User: The target is a leucine-rich repeat-containing N-terminal plant-type domain-containing protein from Vitis vinifera.

Target sequence: MEVSSNLYLAVYGTFLSLLLGYGSLGCMEEEKVGLLQLKASINHPNGTALSSWGGEVGDCCRWEYVTCDNKTNRVIRLSLRSIRDFELEEWSLNASLLLPFQQLQILDLTGNSLTGWWLSLLPMVF

Starting binder: MEKPRDNGLTIYLKRSGDTLTFNFIVEYEEDDGRSPVRQTTIPLDLNKPQSFSLEEVIEKMEEEEE

Backbone model:
């Protein structure tokens, strides 16, 4: 029964590919989402910073200003000095945007008109 | 009178469980051209709504340097 041997190998190969397919692809997906959310915050309401983040580059550890640990692929440094458009008003950082970065050691936000930090587990309403 | 430099703020972060600990390092500008560095640490509890301003951080630094 030569057919059953070939089918067996094809089925096993498919299962192995599926199991390996959600393995490591470099940058952690939750941190990639976190970086994109941070980019949106830095650019609120109509900034143009960090245009190289996102798009077809899937590995956020290769994005500009991002440094990852080479063993864990987690973000360890964000070097975001003077990247916010100077025309934008002073702003405050939502610290919950930093939750995805479990190994973050340095966040440099020098020169971005940052005036405060806040964390909202509740709606920001009166 | 010394004044914090706009370009002299660095933040180090450490996460320990539900606490983000911010270490703020601020470079000041003196009249004599020196650039002393002050720092302070602010814990942020991820389980509580909180806010703080850069002005509050600077005030804390100045109180600690007395």
């Amino acid at each position: 029964m030569e057919v059953s041997s070939n089918l067996y190998l094809a089925v096993y190969g498919t299962f192995l590919s599926l199991l390996l397919g959600y393995g490591s692809l470099g940058c952690m997906e939750e941190e990639k989402v976190g970086l994109l959310q941070l980019k949106a915050s830095i650019n609120h309401p109509n900034g143009t910073a960090l245009s190289s983040w996102g798009g077809e580059v899937g590995d956020c550890c290769r994005w500009e200003y991002v440094t990852c640990d080479n063993k864990t692929n987690r973000v360890i440094r964000l070097s975001l000095r003077s990247i916010r458009d100077f025309e934008l008003e002073e702003w405050s950082l939502n610290a919950s945007l930093l939750l995805p970065f479990q190994q973050l050691q340095i966040l440099d936000l020098t020169g971005n008109s940052l005036t405060g930090w806040w964390l909202s587990l509740l709606p920001m309403v009166f | 009178m010394e004044k914090p430099r706009d370009n002299g703020l660095t933040i180090y972060l450490k996460r320990s469980g539900d606490t983000l600990t911010f270490n703020f390092i601020v470079e000041y500008e003196e009249d004599d051209g020196r650039s002393p560095v002050r720092q302070t640490t602010i814990p942020l509890d991820l389980n509580k709504p909180q806010s703080f301003s850069l002005e509050e951080v600077i005030e804390k630094m100045e109180e600690e340097e007395e």

Reply: All structures and binding outcomes here are predictions, with no experiments behind them.

User: Does Leu9Phe loosen the binder's hold on the target?

Reply: No, the predicted hold is about the same. The backbone of this binder loop residue hydrogen-bonds to target Thr110 with either side chain, and the aromatic ring adds no contact.

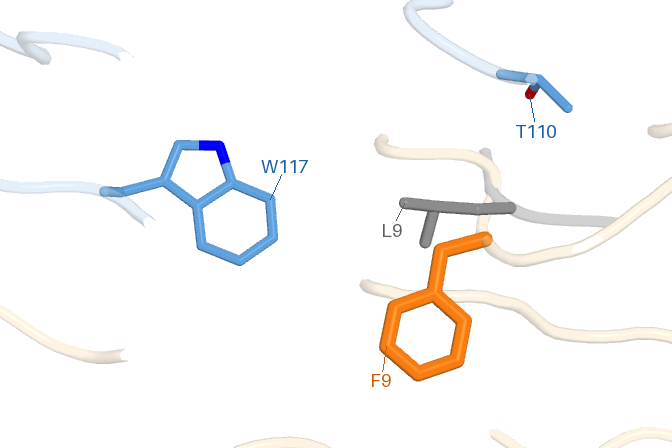
Leu9Phe is shown with target Thr110 and Trp117, with the old side chain gray, the new one orange and target residues blue. The close-ups each come from a single predicted structure, whose polar contacts are dashed; a bond that most other predictions lack is treated as absent in the text.

User: Is complex formation favoured or disfavoured by Leu9Asp?

Reply: Neither, as modelled. Aspartate loses the bond to target Thr110. Binder Ile11 and Leu13 gain backbone bonds to target Leu109 and Leu107, while packing against target Leu104, Ile106 and Trp117 thins, so gains and losses may cancel.

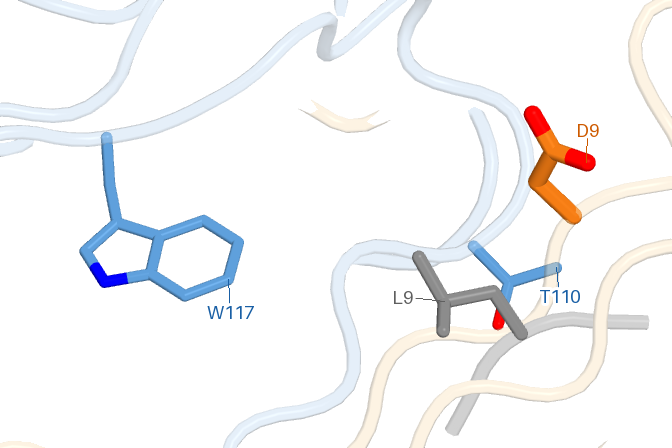
Leu9Asp is shown with target Thr110 and Trp117.

User: Does Phe52Leu compromise binding relative to the parent?

Reply: No, predicted binding roughly matches it. In the binder's fourth strand, leucine keeps both the backbone pairing and the packing with target Trp117, suggesting that a ring is optional here. Binder Leu44 and Leu54 lose some packing without evident cost.

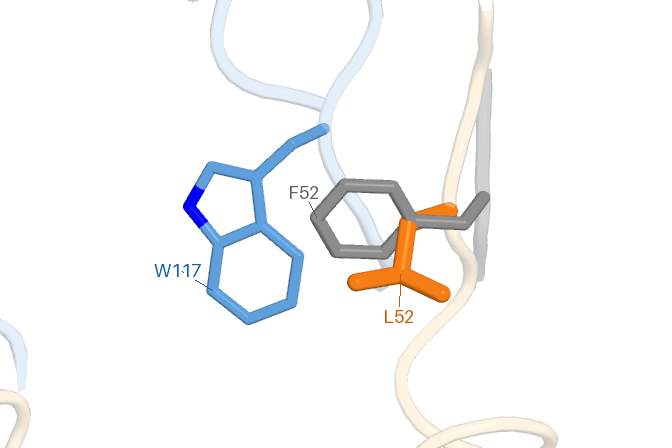
Phe52Leu is shown with target Trp117.

User: Give me a call on Ser51Leu: keep, cut, or indifferent?

Reply: Cut; predicted binding worsens. The binder's serine, in the fourth strand, rests against target Trp118. Leucine may be too bulky there, but the mutant cannot be placed reliably on the target, so the cause is uncertain.

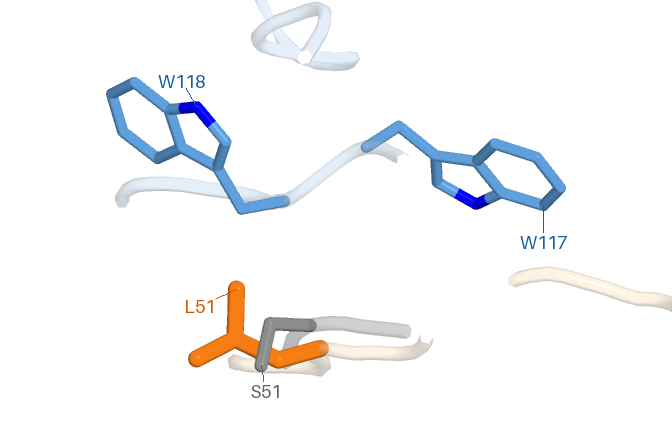
Ser51Leu is shown with target Trp117 and Trp118.

User: Tell me plainly whether Leu13Phe helps or harms binding.

Reply: Neither, really, in the prediction. In the binder's first strand, leucine touches target Leu104 and pairs with the Gln105 backbone. Phenylalanine also reaches target Leu98 and Leu107 but loses that pairing, which may offset the wider hydrophobic contact.

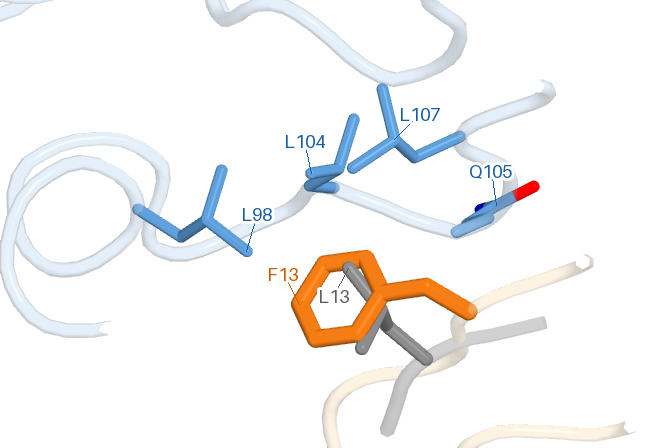
Leu13Phe is shown with target Leu98, Leu104, Gln105 and Leu107.

User: Does Phe24Trp leave affinity intact?

Reply: Yes, predicted affinity is intact. Either ring, on the binder's second strand, lies against target Trp117. Binder Leu9 and Thr10 gain hydrogen bonds with target Thr110 and binder Leu54 leaves Trp117, with little net effect.

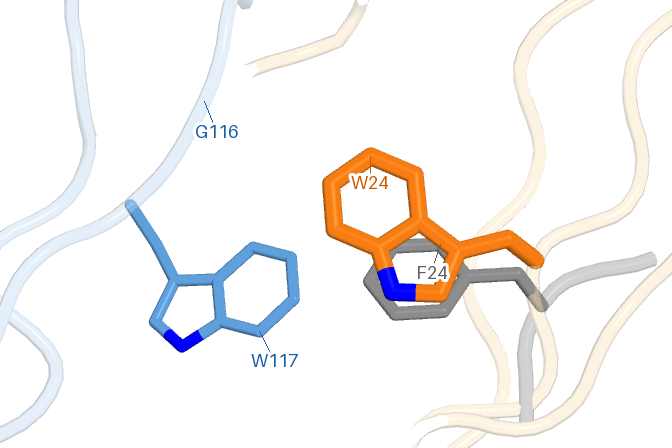
Phe24Trp is shown with target Gly116 and Trp117.

User: Does Leu13Tyr reduce how well the binder holds on?

Reply: No, the modelled hold is essentially unaffected. Tyrosine keeps leucine's contacts with target Leu104 and Gln105, and adds both packing and a hydrogen bond at target Leu98. Binder Leu44 loses target Leu119, and the additions bring no clear advantage.

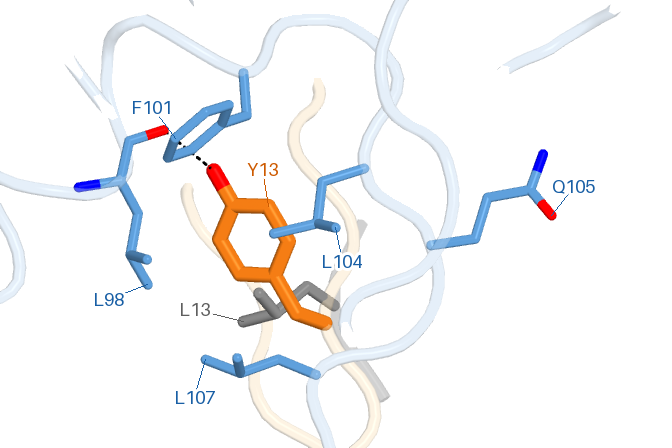
Leu13Tyr is shown with target Leu98, Phe101, Leu104, Gln105 and Leu107.

User: Does Pro49Asp favour or disfavour the complex?

Reply: Neither; predicted formation hardly changes. The binder's loop proline only grazes target Leu119, whereas aspartate meets target Ser120 and hydrogen-bonds to the Leu121 backbone. Binder Leu44 again loses target Leu119. The starting design remains the parent.

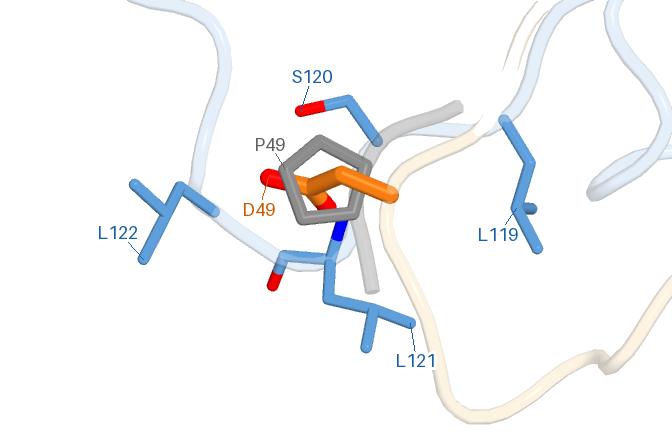
Pro49Asp is shown with target Leu119, Ser120, Leu121 and Leu122.

User: Does Leu9Gln compromise binding relative to the parent?

Reply: No, it is a predicted improvement, and this mutant becomes the parent. Glutamine keeps the bond to target Thr110 and adds backbone pairing with Leu109 and Thr110, although binder Leu44, Leu46 and Leu54 lose some packing. Since neither phenylalanine nor aspartate helps, a long, neutral, polar side chain may seat this loop better.

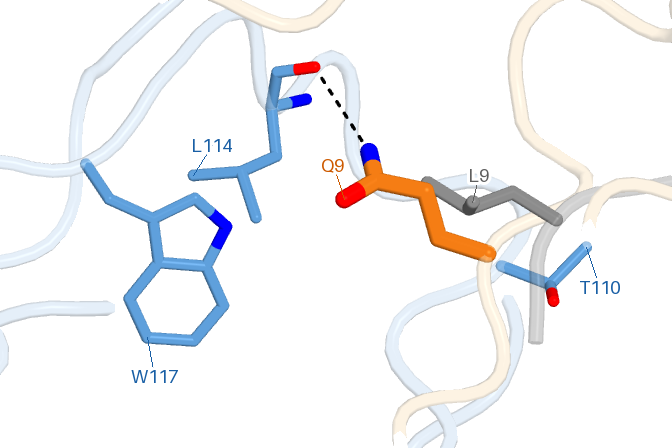
Leu9Gln is shown with target Thr110, Leu114 and Trp117.

User: What is the call on Ile11His: keep, cut, or indifferent?

Reply: Cut; computed binding worsens. In the binder's first strand, isoleucine pairs with the backbone of target Leu107 and leans on Trp117. Histidine instead meets target Leu109 and Leu114, the binder shifts, and its backbone bonds from Gln9 to target Leu109 and from Leu13 to target Gln105 disappear. A branched hydrophobic side chain probably keeps the strands aligned better than a polar ring.

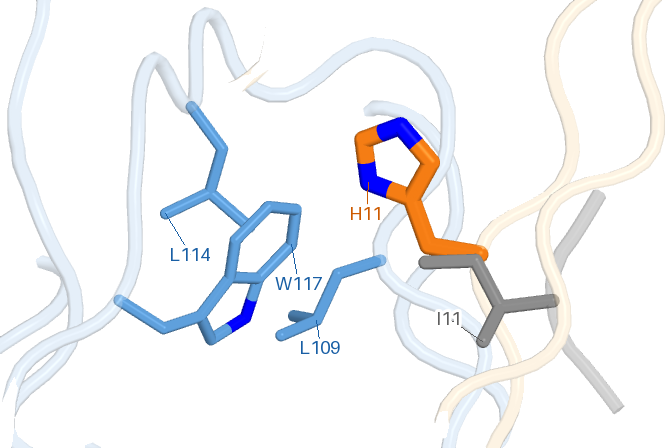
Ile11His is shown with target Leu109, Leu114 and Trp117, with the old binder overlaid on the new pose.

User: Does Lys48Ile help or harm binding?

Reply: It harms predicted binding. The binder's loop lysine only brushes target Leu119 and Leu121, and isoleucine brushes Leu119 alone. Such faint contacts do not explain the loss.

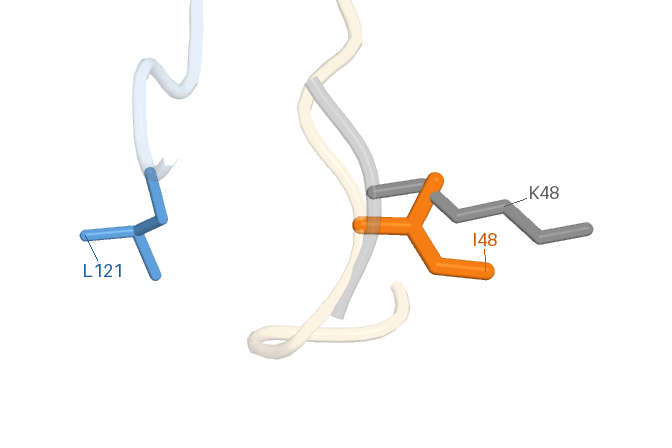
Lys48Ile is shown with target Leu121.

User: Is affinity left intact by Thr10Tyr?

Reply: Predicted affinity actually increases, making this mutant the parent. Threonine, in the binder's first strand, scarcely reaches the target. Tyrosine lies across target Ile106 and Asp108 and hydrogen-bonds to Arg77, so its length and hydroxyl plausibly suit this mixed surface. Binder Gln9 loses a bond to target Thr110 but gains packing against Leu109 and Leu114, and binder Leu13 reaches target Leu107.

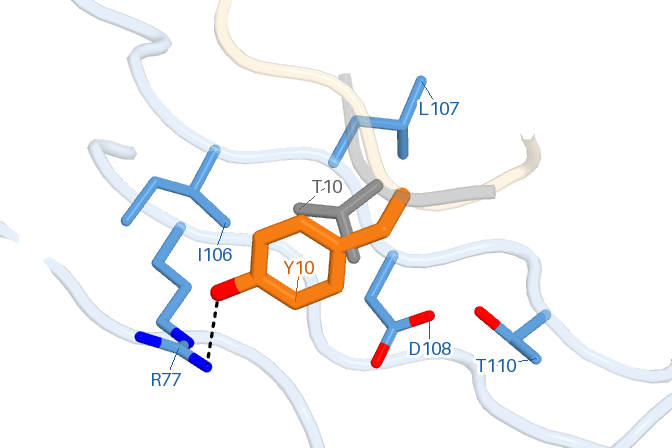
Thr10Tyr is shown with target Arg77, Ile106, Leu107, Asp108 and Thr110.

User: Does Arg15Thr weaken the binder's hold?

Reply: Yes, the predicted hold is greatly reduced. From the binder's first strand, arginine hydrogen-bonds to the backbone of target Leu99. Threonine seems too short to do so and merely skims target Gln102. Binder Gln9 also loses its contacts with target Leu109 and Leu114, suggesting that arginine steadies the whole strand.

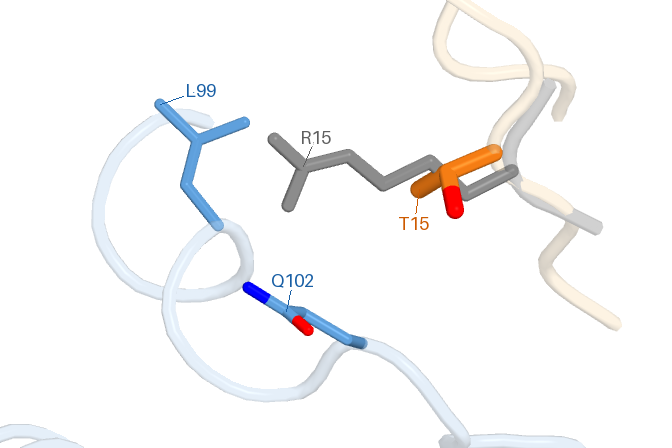
Arg15Thr is shown with target Leu99 and Gln102.

User: Is complex formation favoured or disfavoured by Tyr12Glu?

Reply: Favoured, as modelled, and the substitution joins the parent. Both side chains, on the binder's first strand, rest against target Ile106, and binder Phe24 loses its contact with target Trp117. The contacts leave this gain unexplained.

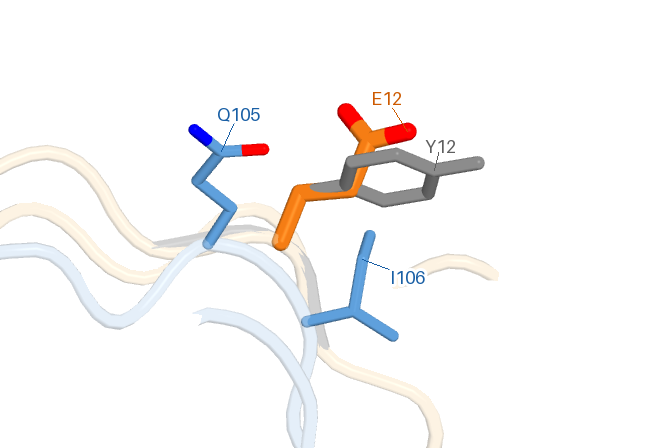
Tyr12Glu is shown with target Gln105 and Ile106.

User: Does Gly17Pro compromise binding?

Reply: No, predicted binding about matches the parent, which stays. Neither residue in this binder loop touches the target consistently. Elsewhere, binder Arg15 gains packing against target Leu99 while binder Leu13 loses target Leu107.

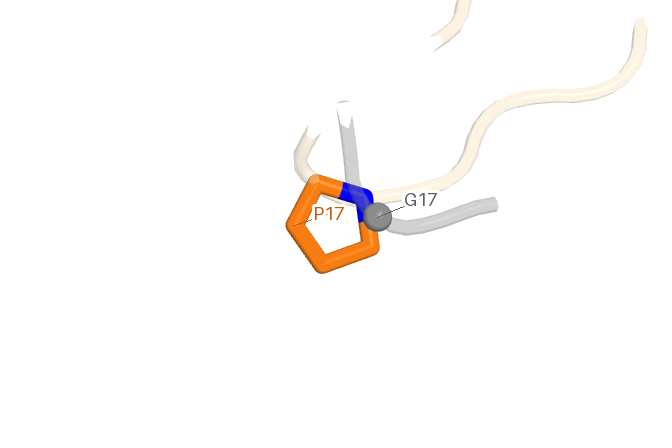
Gly17Pro is shown with no target residue near enough to draw.

User: Keep, cut, or indifferent on Gly8Ser?

Reply: Keep; predicted binding improves, and this mutant becomes the parent. Glycine makes no lasting contact and serine only grazes target Thr110, but neighbouring binder Asn7 now hydrogen-bonds to the backbones of target Gly111 and Ser113. Serine is less flexible and may shape the loop favourably, although binder Asp6 and Leu13 lose some packing.

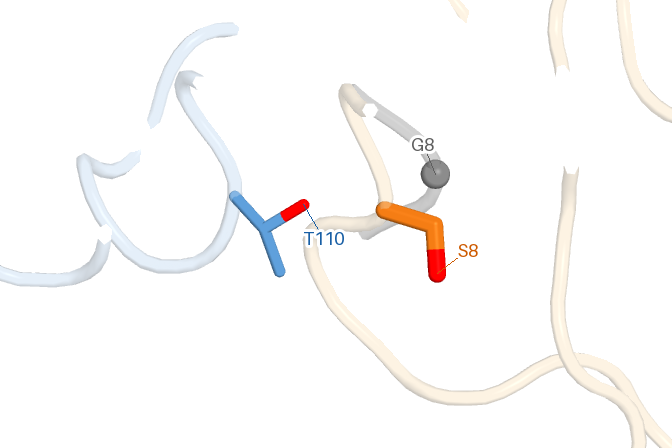
Gly8Ser is shown with target Thr110.

User: Plainly, does Pro49Ala help or harm?

Reply: Neither, by prediction, so the parent stays. The binder's proline now rests against target Leu121, which alanine hardly reaches. Together with the aspartate result, this suggests a tolerant loop position.

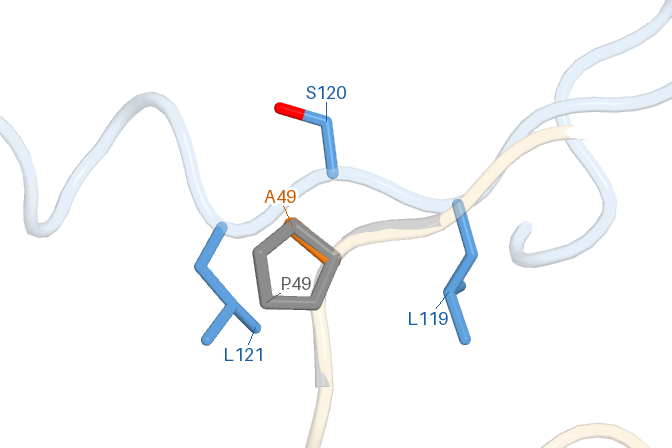
Pro49Ala is shown with target Leu119, Ser120 and Leu121.

User: Does Phe22Leu leave affinity intact?

Reply: No, predicted affinity drops. Leucine, in the binder's second strand, still touches target Trp117 but may fill the space less well than a ring. Binder Asn7 loses its bond to target Ser113, and new contacts from binder Gln9 and Leu13 apparently do not compensate.

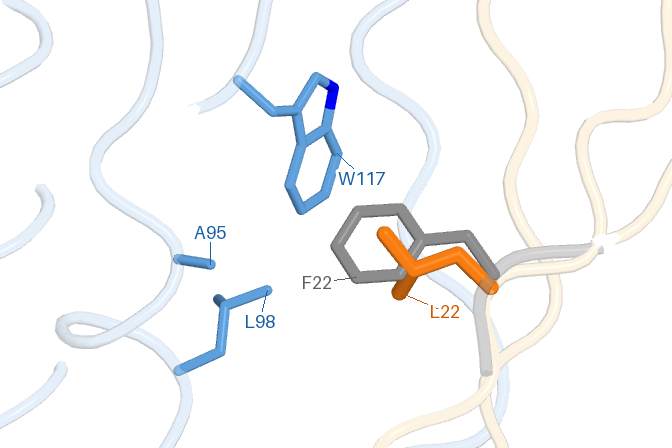
Phe22Leu is shown with target Ala95, Leu98 and Trp117.

User: Which design is best overall?

Reply: The Gly8Ser/Leu9Gln/Thr10Tyr/Tyr12Glu mutant, which has a confidently modelled interface and is predicted to bind far better than the starting design.

Its sequence: MEKPRDNSQYIELKRSGDTLTFNFIVEYEEDDGRSPVRQTTIPLDLNKPQSFSLEEVIEKMEEEEE

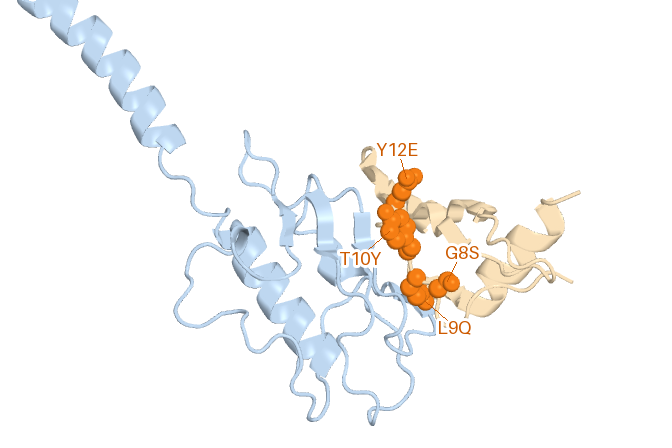
The final complex shows the target in pale blue and the binder in pale orange, with the substituted side chains as orange spheres.

User: What does this target want from a binder?

Reply: The predictions favour backbone pairing along two stretches. Binder Asn7, Gln9, Ile11 and Leu13 pair with target Gly111, Leu109, Leu107 and Gln105, while binder Gln50, Phe52 and Leu54 pair with target Leu119, Trp117 and Thr115. Hydrophobic binder Ile11, Phe22 and Phe52 gather around target Trp117, and the long Arg15 reaches the backbone of target Leu99.

On the binder, they also favour serine at 8, tyrosine at 10, glutamate at 12 and glutamine at 9, whose amide hydrogen-bonds to target Trp117 and the Leu114 backbone in the final model. Position 13 accepts leucine or an aromatic ring, 52 accepts leucine, and 49 is permissive.

They argue against histidine at 11, leucine at 22 or 51, isoleucine at 48 and, most strongly, trading the arginine at 15 for a short threonine.